# Fitting a nanobody to the strand and helices of a RelE/StbE toxin

The site posed a mixed chemical problem: a strand offered backbone hydrogen bonds, the helices beside it presented hydrophobic side chains, and a nearby loop carried polar groups. The target was a type II toxin-antitoxin mRNA interferase toxin of the RelE/StbE family, from Candidatus Beckwithbacteria. Every structure and binding outcome here came from computation rather than experiment.

Target sequence: MTGKTVKIEFSSAFSRHLKKLNPQIRKKLPALMVIFSGDPFHRRLKTHKLTGKLKDKYTFSLAPNLRIVFTFIDNNQTALFIDIGAHNQVYR

Starting nanobody (VHH): QLQLVESGGGLVQAGGSMRLSCAASGSISGYAMGWHRQAPGKQRELVAAIVIEFAFYDDSVKGRFTISRDNTKNTVYLQMNSLKVEDTAVYYCARITGGDPSASYWGQGTQVTVSS

Folding the sequences together gives this model.
């Protein structure tokens, strides 16, 4: 609810996925990352917590049916981006 | 406590170039950093922001301004080309808080004046 600024880090897996993104989708990243950095739960991101085997992980929307998976580290001061995938692939 | 010090402003002719620097007292790695500007009688507006290697620009400066950062020197830069009189403003470096201005860290600002 309250905006909480976070540090962002990428896993090596995330960096590999990022290089393979469609250029039109990659163009959306800068604005979304500025919003995310100020408030990971900002309404535009549609962030939600995952359950089951992915508990303690979250996703937010990058594009229709494409989501970024992240987790908090360092006492919730850092968001580690770990995966990009289609909606059905992220929830497996 | 993070401190930000801007430098590099001054007087420049329209069409000219200028580079602003923002030195941070601590690590800026991983945070969204931005340049804002405030012209007389106007509200402060975001000009450019950078998160990791991803840069965002206001439409009024796209193609003319470039934001960059050097995390080893804890410094953020704004390269300004093809300057217009309309770019005249005080430029502020900030760590962006996503819409809570009271939580933002701001520098003292550096004046940029573009003469015709």
């Amino acid at each position: 609810m309250t905006g909480k600024t976070v540090k962002i880090e990428f896993s090596s897996a995330f960096s590999r996925h990022l290089k393979k993104l469609n250029p039109q989708i990659r163009k959306k990243l800068p604005a979304l990352m500025v919003i995310f950095s100020g408030d990971p739960f900002h309404r535009r991101l549609k962030t939600h917590k995952l359950t089951g085997k992915l508990k303690d992980k979250y996703t937010f929307s990058l594009a229709p049916n494409l989501r970024i998976v992240f987790t908090f580290i360092d006492n919730n001061q850092t968001a580690l981006f770990i995966d990009i995938g289609a909606h059905n692939q992220v929830y497996r | 406590q993070l401190q930000l010090v801007e430098s590099g402003g001054g007087l420049v002719q329209a069409g000219g170039s200028m580079r602003l620097s923002c030195a941070a007292s601590g690590s800026i790695s991983g945070y969204a950093m931005g340049w804002h500007r405030q012209a007389p009688g106007k509200q402060r507006e975001l000009v450019a922001a950078i998160v990791i290697e991803f840069a965002f620009y206001d439409d009024s400066v796209k193609g003319r301004f470039t934001i960059s950062r050097d995390n080893t020197k804890n410094t953020v830069y704004l390269q300004m080309n093809s300057l217009k009189v309309e770019d005249t403003a005080v430029y502020y470096c900030a760590r962006i808080t996503g819409g809570d201005p009271s939580a933002s860290y701001w520098g003292q600002g550096t004046q940029v004046t573009v003469s015709s």

Numbering runs sequentially along each chain and follows no antibody scheme. Each trial mutated the current lead, meaning the best nanobody so far, and was compared with it.

## Trial 1: Gly30Val

Gly30, in the binder's CDR1, shared a backbone hydrogen bond with target strand residue Ile8. With valine there, the design ranked far worse. No reliable binding arrangement emerged; a branched side chain may have disturbed the backbone pairing.

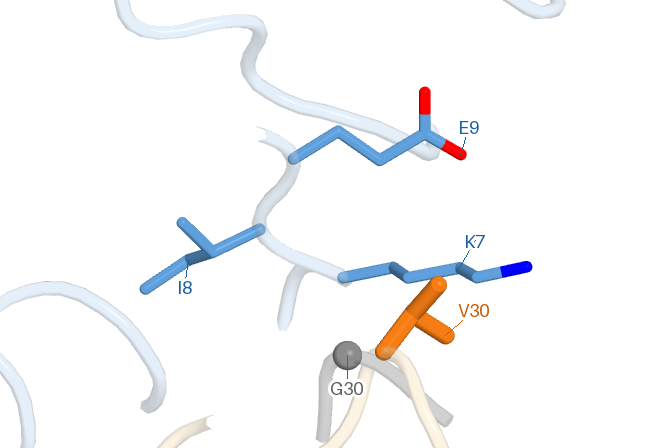
Gly30Val overlaid on the earlier pose near target Lys7, Ile8 and Glu9, with the old side chain gray, the new one orange and target residues blue. Throughout, dashed lines are the polar contacts of just the one model drawn; the discussion ignores those that don't recur across predictions.

## Trial 2: Phe56Leu

In CDR2, Phe56 rested against target helix residue Ala31. Leucine was predicted to bind more tightly, and the variant became the current lead. Leu56 reached both Pro30 and Ala31, suggesting that a smaller aliphatic group fitted this helix surface better than a ring.

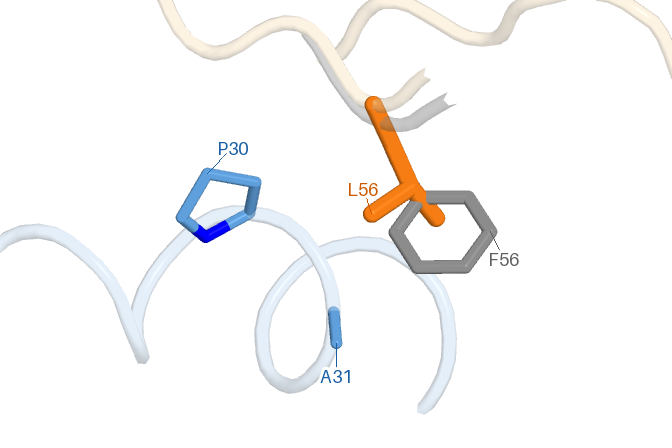
Phe56Leu beside target Pro30 and Ala31.

## Trial 3: Gly30Leu + Tyr31Gly

Gly30 paired with target Ile8, while its neighbor Tyr31 lay along target Thr5, Val6 and Lys7. Replacing both was computed to be highly unfavorable. The complex became uncertain, and added bulk at 30 could not be separated from loss of the ring at 31.

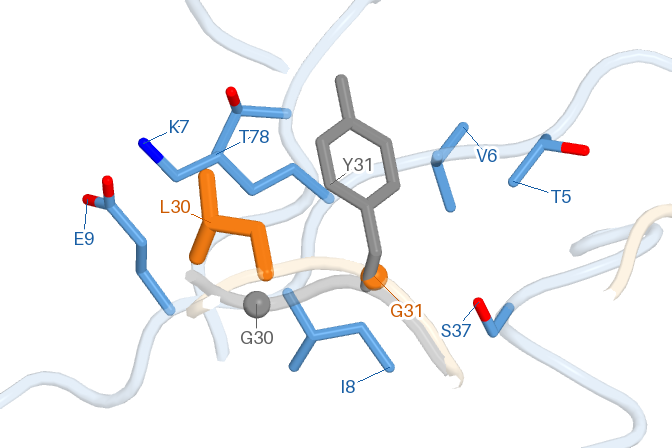
Gly30Leu + Tyr31Gly overlaid on the earlier pose, along target Thr5 through Glu9.

## Trial 4: Tyr31Ser + Ile52Leu

Tyr31 covered target Thr5 through Lys7, and CDR2's Ile52 met the target strand at Ile8 and Phe10. The variant ranked far worse and could not be placed reliably. Either the lost aromatic surface or leucine's different branching could have been responsible.

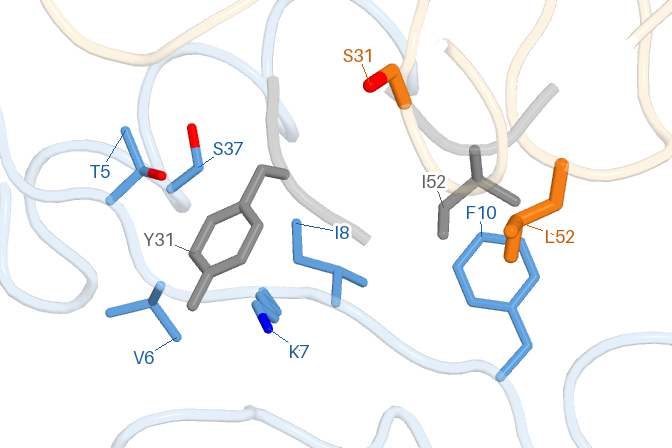
Tyr31Ser + Ile52Leu near target Thr5 through Ile8 and Phe10.

## Trial 5: Phe54Val

Phe54 of CDR2 sat among target Phe10, Leu18, Leu29, Pro30 and Met33. Valine was predicted to diminish binding sharply. No dependable complex resulted, probably because valine was too short to fill this hydrophobic pocket.

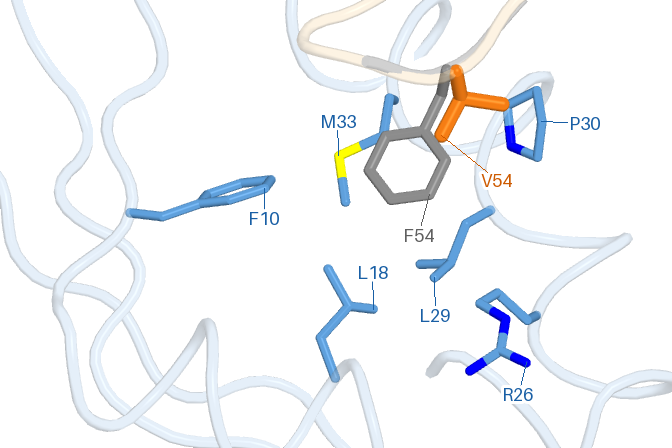
Phe54Val overlaid on the earlier pose, among target Phe10, Leu18, Leu29 and Met33.

## Trial 6: Tyr31Glu + Glu53Trp

Tyr31 lay against target Thr5 through Lys7, whereas CDR2's Glu53 only grazed target Leu18. This design was predicted to bind far more weakly, and its placement was unresolved. A carboxylate may have replaced the ring poorly, or tryptophan may have crowded the helix.

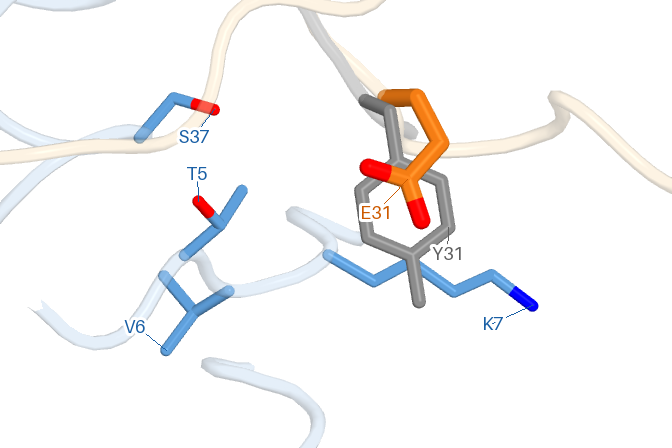
Tyr31Glu overlaid on the earlier pose, near target Thr5, Val6 and Lys7.

## Trial 7: Ala103Glu

Ala103, in CDR3, had no consistent contact with the target. Glutamate was predicted to boost binding and joined the current lead. It leaned on target Lys4 and hydrogen-bonded to Thr5, including its backbone, so a longer polar side chain plausibly anchored this loop. Elsewhere, binder Glu53 gained a salt bridge to target Arg26, and binder Val51 lost touch with target Val34.

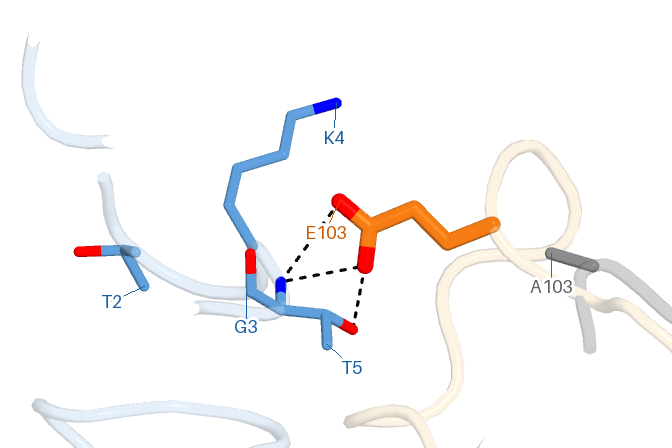
Ala103Glu beside target Thr2, Gly3, Lys4 and Thr5.

## Trial 8: Val51Leu + Glu103Tyr

CDR2's Val51 touched target Met33, and Glu103 held target Lys4 and Thr5. The pair was computed to be strongly unfavorable. Leu51 added target Ile8, but Tyr103 merely brushed Gly3. Binder Ala32 also lost its backbone hydrogen bond to target Ser37, and Leu56 left target Ala31. Losing the Thr5 bonds was a likely cost, though neither mutation was tested alone.

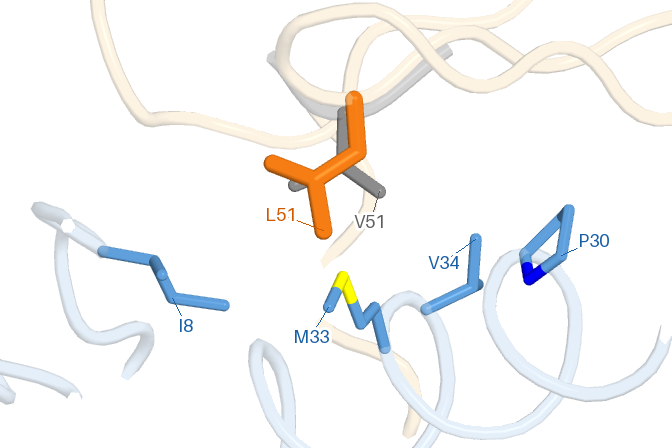
Val51Leu among target Ile8, Pro30, Met33 and Val34.

## Trial 9: Leu56Ile

In the current lead, Leu56 contacted target Ala31. Isoleucine ranked about the same, so leucine stayed. Ile56 shifted to target Pro30 and Val34, binder Ile52 gained target Met33, and the salt bridge to target Arg26 disappeared. These changes may have offset each other.

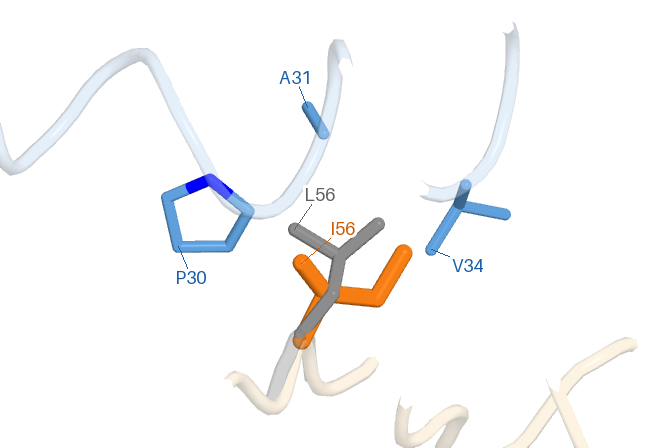
Leu56Ile beside target Pro30, Ala31 and Val34.

## Trial 10: Ala49Gln + Glu53Gln

In CDR2, Ala49 skimmed target Val34 and Glu53 formed the salt bridge with target Arg26. Much weaker binding was predicted for the double mutant, which had no trustworthy pose. Crowding at 49 and loss of charge at 53 were both plausible causes.

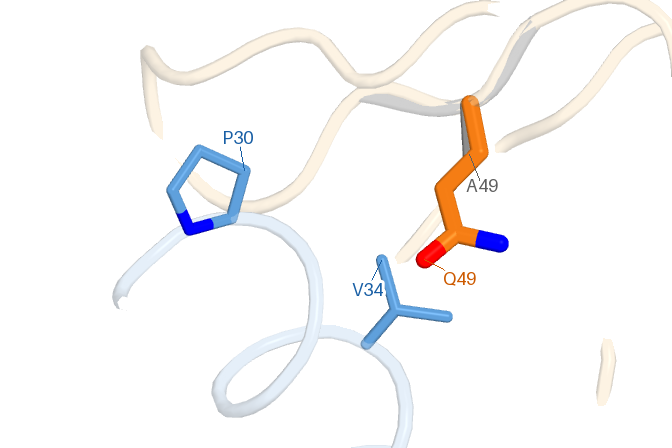
Ala49Gln overlaid on the earlier pose, near target Pro30 and Val34.

## Trial 11: Gly30Ser + Ile52Asp

Both binder residues engaged target Ile8, Gly30 through its backbone and Ile52 through packing that extended to Phe10. The combination ranked far worse, with no settled binding geometry. Burying aspartate against nonpolar residues would probably be costly, although serine may also have contributed.

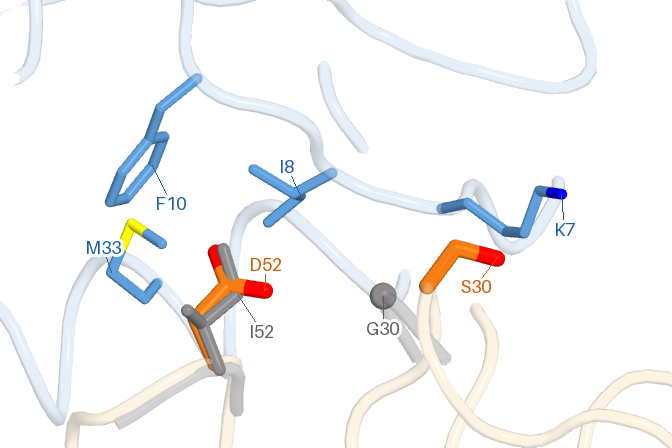
Gly30Ser + Ile52Asp overlaid on the earlier pose, near target Lys7, Ile8, Phe10 and Met33.

## Trial 12: Ile96Phe

Ile96 of CDR3 leaned on target Val34. Phenylalanine was computed to be unfavorable. The ring still met Val34, and binder Val51 regained that residue too, so the contacts did not explain the decline.

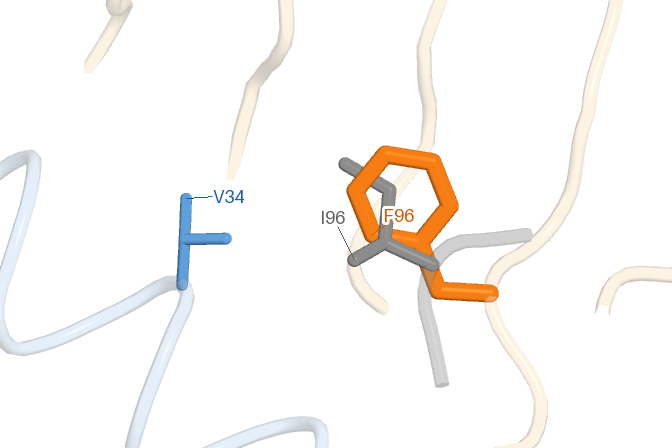
Ile96Phe beside target Val34.

## Trial 13: Gly30Arg

Gly30 met target Ile8 backbone to backbone. Arginine was predicted to diminish binding greatly. The nanobody's position became uncertain, perhaps because the pairing depended on glycine's small size or flexibility.

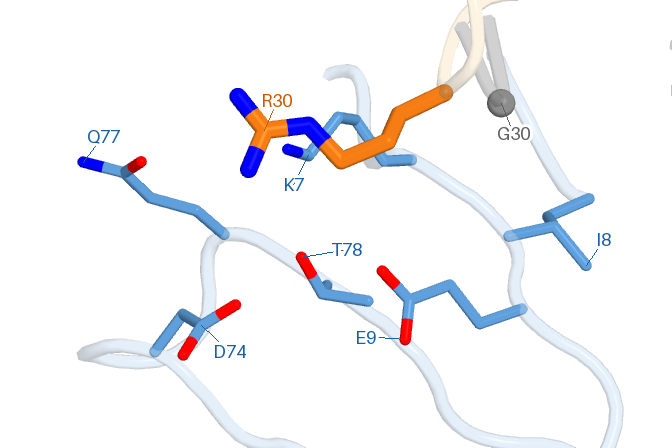
Gly30Arg overlaid on the earlier pose, near target Lys7 through Glu9, Asp74, Gln77 and Thr78.

## Trial 14: Gly30Asn

Asparagine replaced the same glycine opposite target Ile8. The design ranked far worse. Yet Asn30 kept the backbone pairing, added a hydrogen bond to the Ile8 backbone and touched target Lys7. These contacts did not account for the result; the loop may need a backbone conformation that glycine adopts most easily.

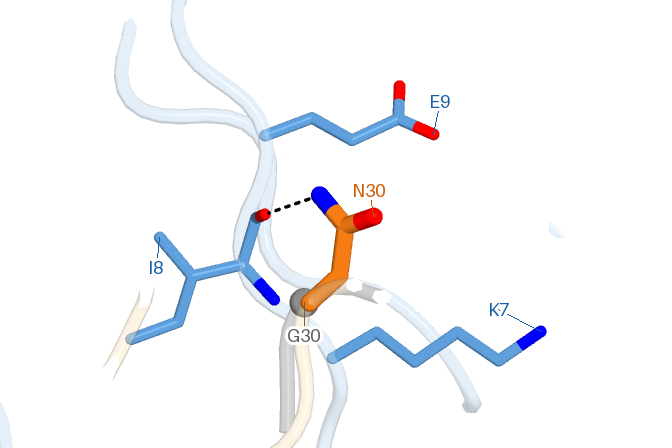
Gly30Asn beside target Lys7, Ile8 and Glu9.

## Trial 15: Leu56Val + Ile96Asn

Leu56 touched target Ala31, and Ile96 touched target Val34. Together the mutations were computed to be favorable, and both entered the current lead. Val56 settled against target Pro30 and Val34, while Asn96 met Thr5. Binder Val51 regained target Val34 and Glu103 reached target Gly3, but Tyr31 lost target Thr5 and Val6, and Ala32 lost its bond to target Ser37. A compact group at the helix and a polar one by the loop may have improved the fit, though their separate effects remained unknown.

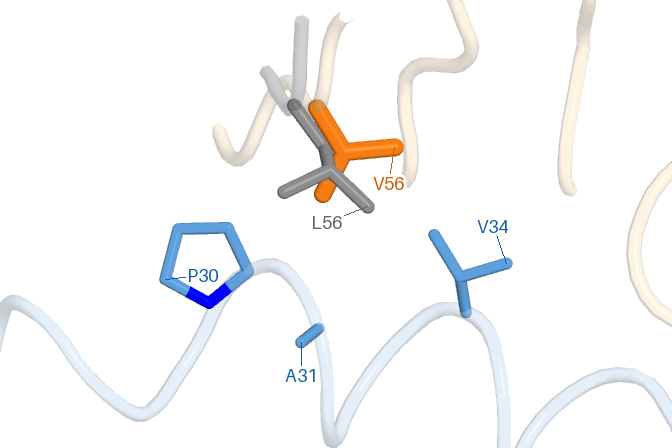
Leu56Val beside target Pro30, Ala31 and Val34.

## Trial 16: Phe54Leu

Phe54 still occupied the pocket of target Phe10, Leu18, Leu29, Pro30 and Met33. The leucine variant was predicted to bind more weakly. Leu54 stayed in the pocket but no longer reached Leu18, suggesting incomplete filling, as inferred for valine. Binder Val51 gained target Ile8, while Val56 lost target Val34 and Glu103 lost target Gly3.

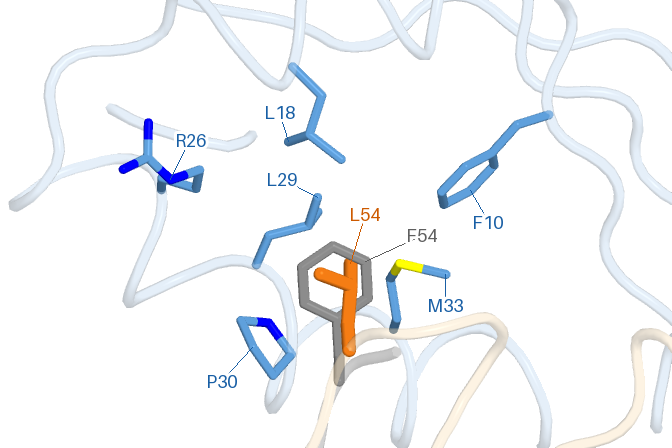
Phe54Leu among target Phe10, Leu18, Leu29, Pro30 and Met33.

## Trial 17: Tyr31Arg

Tyr31 now rested only on target Lys7. Arginine was computed to be highly unfavorable and gave no credible complex. Repulsion from the lysine was possible, but loss of the ring would also fit the earlier variants at this position.

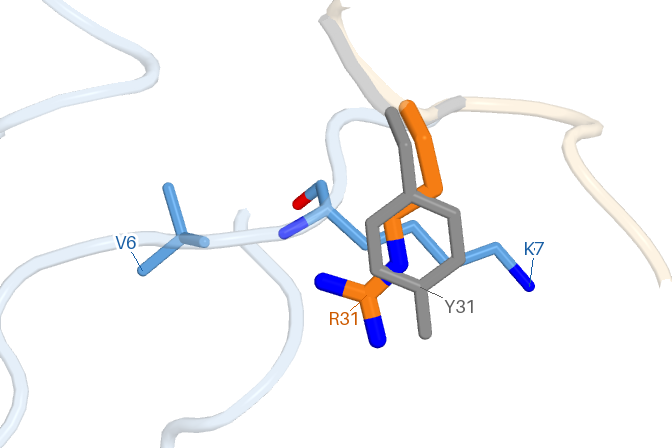
Tyr31Arg overlaid on the earlier pose, near target Val6 and Lys7.

## The resulting design

The best design came from trial 15 and ranked far better than the start, from which it differed by Phe56Val + Ile96Asn + Ala103Glu. Its interface was predicted with confidence.

Final nanobody: QLQLVESGGGLVQAGGSMRLSCAASGSISGYAMGWHRQAPGKQRELVAAIVIEFAVYDDSVKGRFTISRDNTKNTVYLQMNSLKVEDTAVYYCARNTGGDPSESYWGQGTQVTVSS

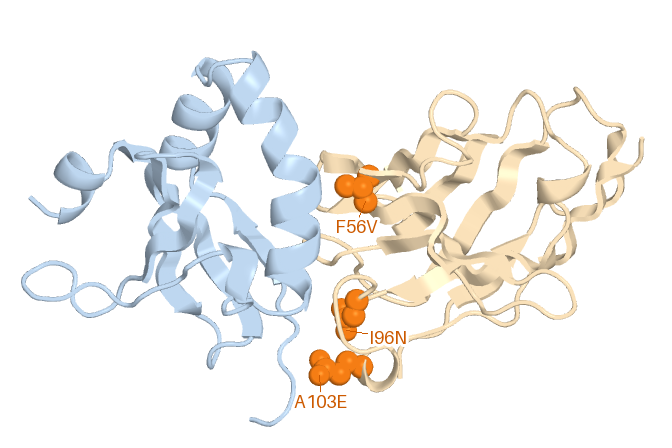
The whole final complex, with the target pale blue, the binder pale orange and side chains that differ from the start as orange spheres.

## What this target wants from a binder

Along the target strand, the predictions favored glycine at binder position 30, paired with Ile8, and tyrosine at 31, against Lys7. In the hydrophobic pocket they favored phenylalanine at 54, with leucine worse and valine far worse. Binder Val51 and Ile52 extended that nonpolar surface, though both were changed only alongside other mutations.

At the target helix around Pro30, an aliphatic residue was preferred at binder position 56: leucine, isoleucine or, together with Asn96, valine. At the target's N-terminal loop, the predictions favored glutamate at binder position 103, hydrogen-bonded to Thr5.

The computed results argued against adding a side chain at 30, replacing the ring at 31, shrinking 54, or placing phenylalanine at 56 or 96. Paired mutations gave less direct warnings against bulk at 49, charge at 52 and removing the glutamates at 53 and 103. Extra contacts alone did not ensure tighter predicted binding.